# Mutating a nanobody against a DUF5678 protein

The target was a DUF5678 domain-containing protein from an Acidobacteriota bacterium.

Target sequence: MSAEQKTRLAAELDYYAAHKREWLKEHCEKYVVIQDDNVLGFYASFEAAFRAGVGAFGVGRDFLVQQVLEHEPVYFVY

Starting nanobody, numbered sequentially: QVKLQESGGGLVQPGESLTLSCAVSVRVSSLYFLGWYRQAPGKQREMVASISSGGSTDYLDSVKGRFTVSRDNTKNTVKLQMNSLKPEDTAIYYCNAVEQYINYFGAYWGQGTQVTVSS

Structure prediction before any mutation:
Amino acid sequence: MSAEQKTRLAAELDYYAAHKREWLKEHCEKYVVIQDDNVLGFYASFEAAFRAGVGAFGVGRDFLVQQVLEHEPVYFVY
Amino acid sequence: QVKLQESGGGLVQPGESLTLSCAVSVRVSSLYFLGWYRQAPGKQREMVASISSGGSTDYLDSVKGRFTVSRDNTKNTVKLQMNSLKPEDTAIYYCNAVEQYINYFGAYWGQGTQVTVSS
């Protein structure tokens, strides 16, 4: 059996939420690239972040590109 | 969750054509980016072709005029038409989708389909 298929980006979103407060001090509005618990870096644009993610993680590996923002989006779960 | 499934790969002779297809589990018209990447053994991965949400396309220089990327909103697929294939096009081809959420982007990949052009 192949490895258990993980829920896409759940771990990365959790990692972001846990570290966002720290990152806002020097990376506000930058784009962070995360795969699992690995932070590749912070980038000025989506295009730069995406290119870096592909370069570092290769093809076939999901990753998160998250803009570091002061305000959380509003989520409704019903 | 976003799921991507490539198909259409195979073994062909130089000068022949193949059509790669990628079935996507979300509406392709709503995706920020759709594209094809490839990687051959011992070589760096490269973006082959992409199509944005607005329909703008971009291509690797070595495939321009030979390859065409398109999306089919009815079948919910992304296609790569590959004409005049050369041995240098031999690689695993990966479908890629970028989904935009309110304040983040997810980059997702299929498992790949092998294209082999005999030398």

All structures here were modeled, so every effect on binding is a prediction and not a measurement.

## Design 1

F33->R improved predicted binding over the starting nanobody, which had no reliable pose. The new CDR1 arginine formed a salt bridge with target E47, a pairing unavailable to phenylalanine that plausibly helped position the binder. This became the working design.

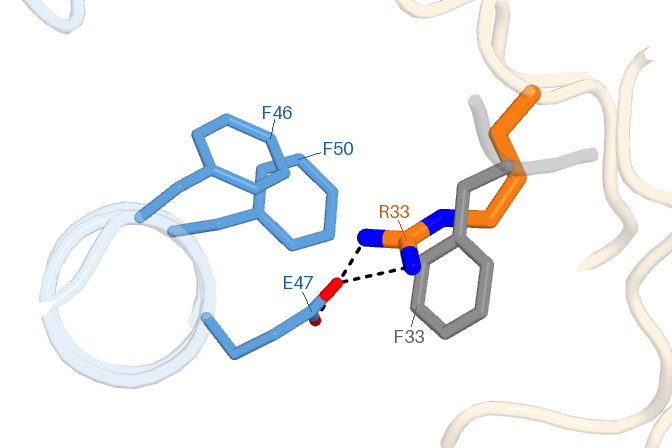
F33->R near target F46, E47 and F50, with the old side chain gray, the new one orange and target residues blue. Here and below, any dashes link polar atoms that lie close in one sampled model; the discussion ignores those that don't recur across predictions.

## Design 2

When N103->E + Y108->N was applied to CDR3, predicted binding went down. N103 had hydrogen-bonded to target E72 and the Q66 backbone and touched P73, while Y108 had rested against target R8, L9 and D62. Glutamate might have repelled E72, but the variant had no dependable pose, and the mutations' effects could not be separated. Neither was kept.

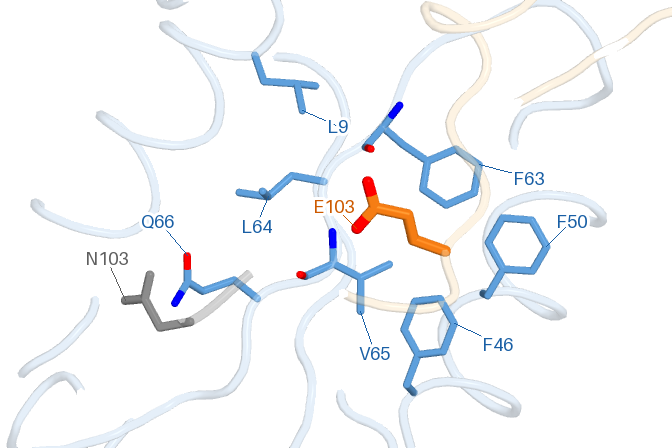
N103->E laid onto the earlier design's pose, with target residues including L64, V65 and Q66.

## Design 3

The prediction for I102->L + F105->Y was a gain. Y105 preserved the phenylalanine's contact with target F46 and its backbone hydrogen bond to V65, and added packing against Y31 and V65. L102 still touched target P73 but lost Y75, while binder N103 moved its backbone-directed hydrogen bond from target Q66 to Q67. Fuller packing at 105 may have helped, though neither mutation was tested alone. Both entered the working design.

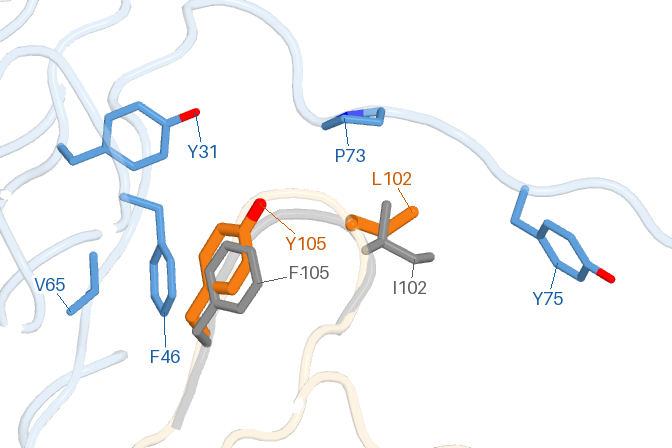
F105->Y and I102->L with target Y31, F46, V65, P73 and Y75.

## Design 4

With Y32->N + Y108->T introduced, predicted affinity fell sharply. Y32 in CDR1 had lain against target F46, and Y108 against target R8, L9 and D62. Small polar side chains offer less packing surface than these rings, but the model could no longer place the binder reliably, and either mutation could have been responsible. Both tyrosines stayed.

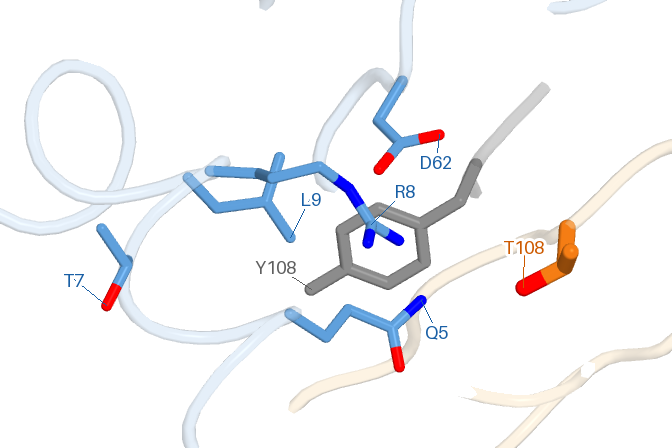
Y108->T near target R8, L9 and D62.

## Design 5

The Y105->L variant had lower predicted affinity than the working design. Leucine maintained the packing against target F46 and V65 and the backbone bond to V65, but did not reach Y31. Binder L102 picked up target Y75 without making up the difference. This suggested that the site suited an aromatic ring better than a shorter aliphatic chain, and Y105 was retained.

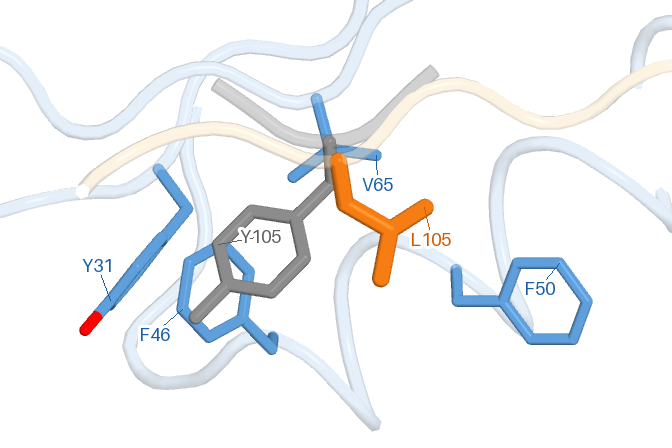
Y105->L among target Y31, F46, F50 and V65.

## Design 6

Putting Y104->R into CDR3 raised predicted affinity. Tyrosine had touched target L13, L64 and Q66, whereas arginine touched only L13 and Q66. Its long stem can pack while its charged tip stays in water, but no salt bridge appeared, and the contacts did not explain the gain. R104 joined the working design.

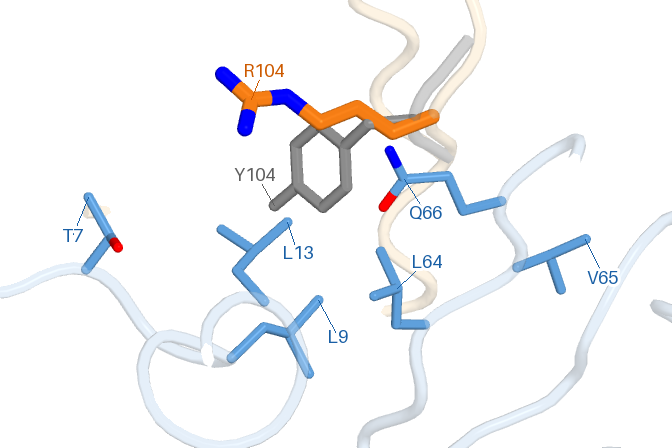
Y104->R near target L13, L64 and Q66.

## Design 7

Y105->I + Y108->D made predicted binding much worse, and no trustworthy pose remained. Y105 had been packing against target F46 and V65 and pairing with the V65 backbone, so removing its ring again was a plausible cost. Aspartate at 108 also put a negative charge where tyrosine had touched target R8, L9 and the acidic D62. Both mutations were dropped, their separate effects unresolved.

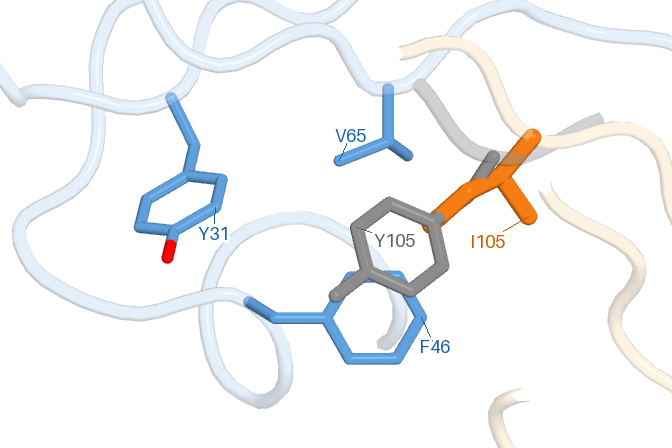
Y105->I with target Y31, F46 and V65.

## Design 8

When L102->R was applied, predicted binding stayed about flat. Leucine had touched only target P73. Arginine kept that contact, reached Y75 and formed a salt bridge with E72, which binder N103 now also touched. These additions brought no clear benefit, perhaps because the cost of ordering and partly desolvating a flexible, charged side chain offset them. The working design kept L102.

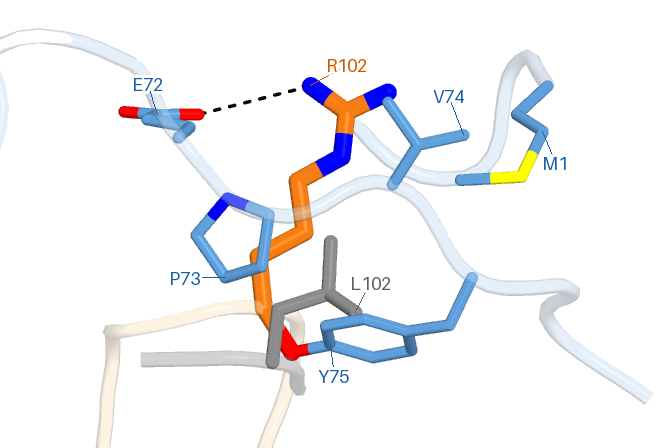
L102->R near target E72, P73 and Y75.

## Design 9

The call for Y101->K + L102->G was a gain in predicted binding. Y101 had made no lasting contact, whereas K101 lay against target Y75. G102 only grazed target P73, where leucine had packed. Glycine permits backbone angles that other residues disfavor, so it may have let CDR3 settle more comfortably, although this design alone could not divide the credit. Both mutations were carried forward.

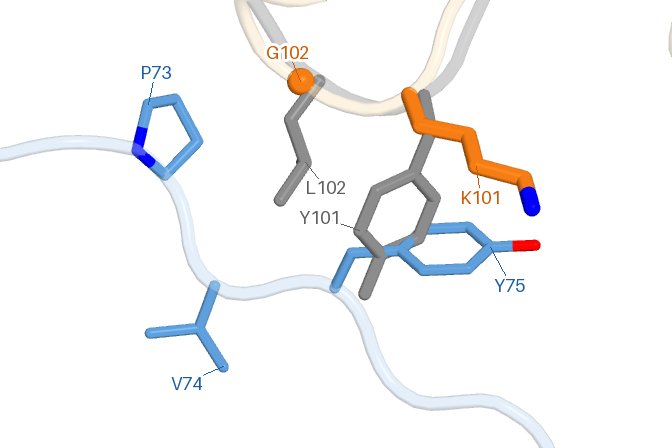
L102->G and Y101->K beside target P73, V74 and Y75.

## Design 10

With A107->R introduced, predicted affinity dropped steeply and the pose became uncertain. This CDR3 alanine had nestled against target F50 and F63 while hydrogen-bonding to the F63 backbone. A long, charged side chain probably could not fit that hydrophobic spot without disturbing the backbone pairing. A107 stayed.

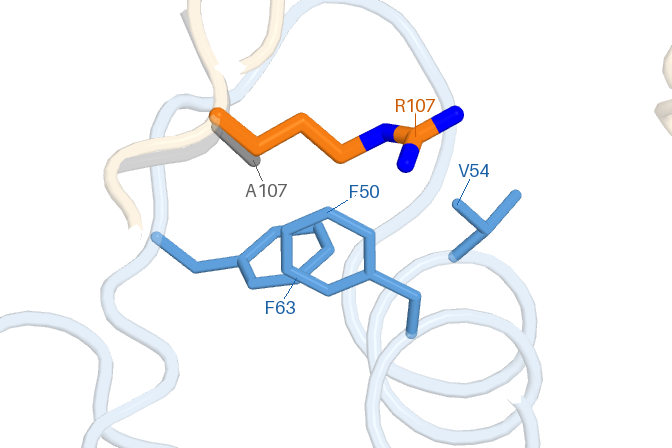
A107->R against target F50, V54 and F63.

## Design 11

The R33->S + G106->D variant had far lower predicted affinity than the working design. Serine lost the salt bridge to target E47 and found no stable partner. In CDR3, G106 had skimmed target L9 and F63, and aspartate now pressed against the nonpolar L9, a poor match for its charge. Either change could have hurt, and new contacts from binder N103 to target Q66 and Q67 did not compensate. Both were rejected.

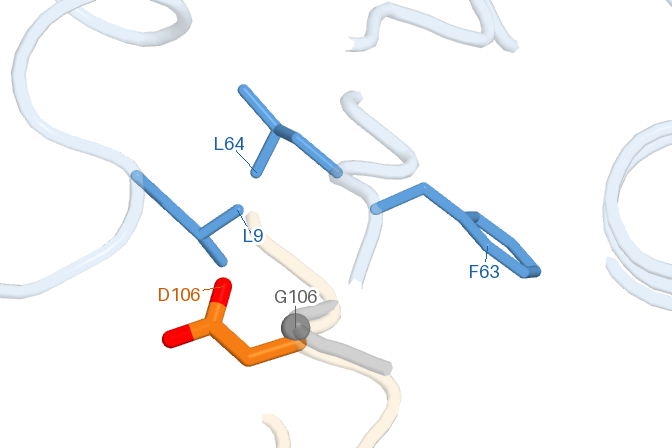
G106->D near target L9, F63 and L64.

## Design 12

When K101->Y restored the original residue, predicted affinity roughly held. With G102 alongside it, tyrosine packed against target Y75 just as lysine had. This implied that the gain in design 9 owed more to the glycine than to the lysine. The working design kept K101.

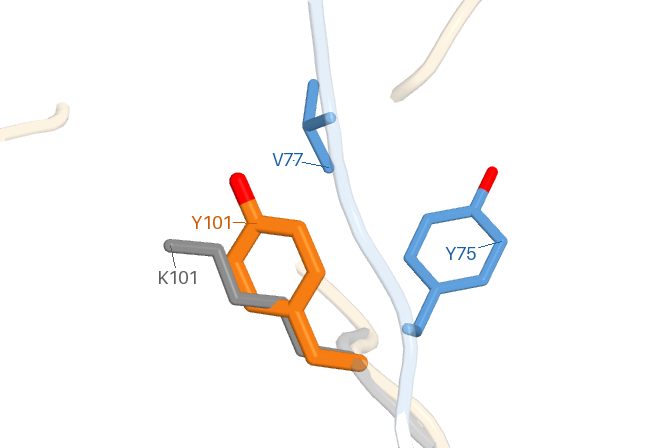
K101->Y beside target Y75 and V77.

## Design 13

V98->P + Y108->E greatly weakened predicted binding and left no credible pose. V98 in CDR3 had packed against target F46 and F50, and Y108 against target R8 and L9. Proline restricts the backbone and removes its hydrogen-bond donor, while glutamate might have repelled nearby target D62. Neither explanation was tested separately, and neither mutation was kept.

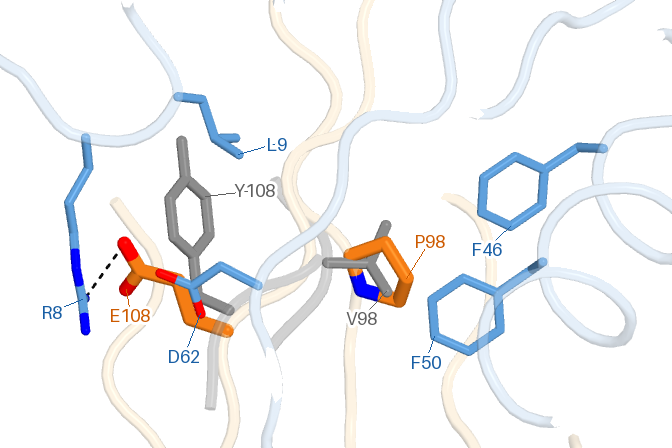
Y108->E and V98->P with target R8, L9, F46, F50 and D62.

## Design 14

When A107->V + Y108->N was applied, predicted binding remained about level. Valine preserved alanine's packing against target F50 and F63 and its backbone bond to F63, suggesting room for a slightly larger nonpolar group. N108 gave up target R8 and L9 but touched and hydrogen-bonded to D62. Tyrosine was therefore replaceable in this setting, though a gain from one mutation could have masked a loss from the other. The working design was unchanged.

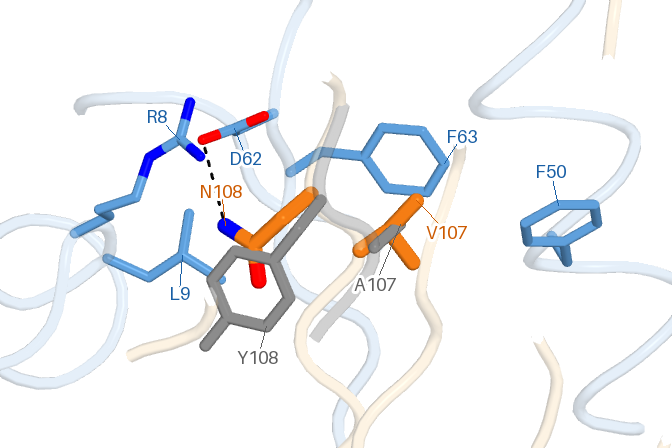
A107->V and Y108->N with target R8, L9, F50, D62 and F63.

## Design 15

The prediction for Y108->Q was a loss of binding. Glutamine still touched target R8 but exchanged L9 for D62, without the hydrogen bond that asparagine had made. Giving up hydrophobic packing with no such bond in return probably explained the decline. Y108 was retained.

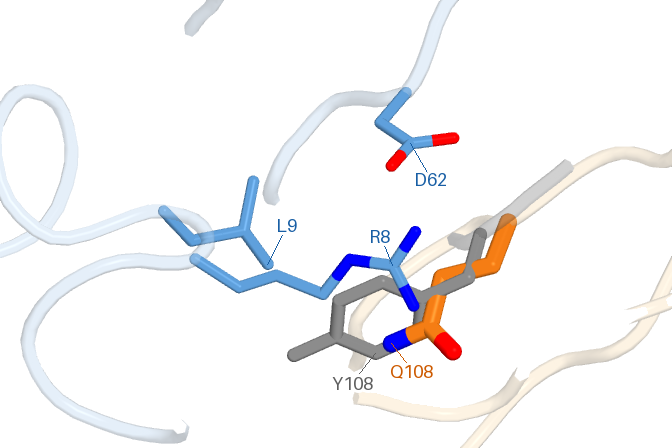
Y108->Q near target R8, L9 and D62.

## Design 16

With R33->T + K101->E introduced, predicted affinity fell. Threonine lost the salt bridge to target E47, glutamate lost the packing against target Y75, and neither made a lasting contact of its own. As in design 11, the decline was consistent with a useful role for R33, but the second mutation could have contributed. Both were discarded.

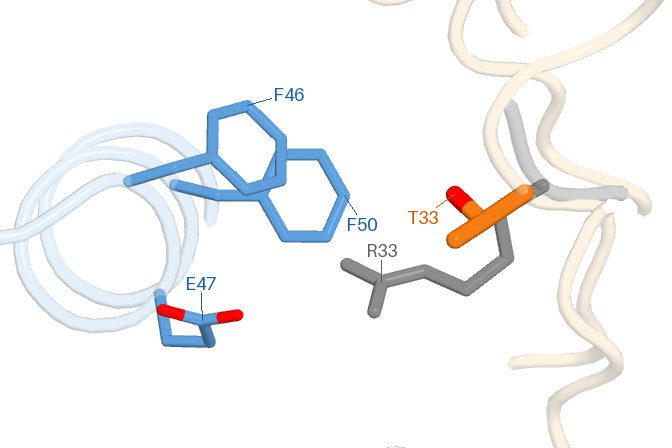
R33->T near target F46, E47 and F50.

## The final design and what the target favored

Design 9 was the best overall, with a confidently modeled interface and far better predicted binding than the start. It carried F33->R + Y101->K + I102->G + Y104->R + F105->Y.

Final sequence: QVKLQESGGGLVQPGESLTLSCAVSVRVSSLYRLGWYRQAPGKQREMVASISSGGSTDYLDSVKGRFTVSRDNTKNTVKLQMNSLKPEDTAIYYCNAVEQKGNRYGAYWGQGTQVTVSS

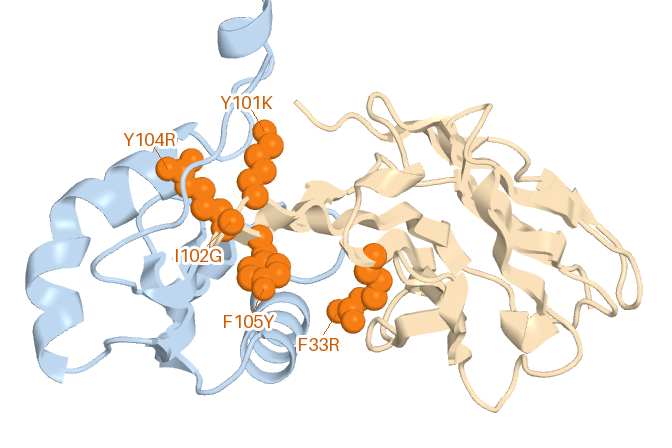
The whole final complex, with the target pale blue, the binder pale orange and side chains that differ from the start as orange spheres.

The predictions favored a CDR3 that ran along a target strand, with binder N103, Y105 and A107 pairing backbone to backbone with target Q67, V65 and F63. Binder Y32, V98, Y105 and A107 covered the aromatic patch around target F46 and F50. The framework also took part, though it was never mutated: binder Y37, Q39, R45, Y94 and W109 gathered around target V59, while V2 and W109 hydrogen-bonded to target R8.

The preferred binder side chains were arginine at 33 to pair with target E47, an aromatic ring at 105, and a small nonpolar residue at 107. The models also favored glycine at 102 and arginine at 104, for less certain reasons. Position 101 accepted lysine or tyrosine against target Y75. Tyrosine at 108 suited target R8 and L9, although asparagine was tolerated alongside V107.

The predictions argued most directly against arginine at binder position 107, leucine at 105 and glutamine at 108. They also disfavored removing R33 or Y32, placing proline at 98, and adding acidic residues at 101, 103, 106 or 108, although each of those changes was seen only together with another mutation.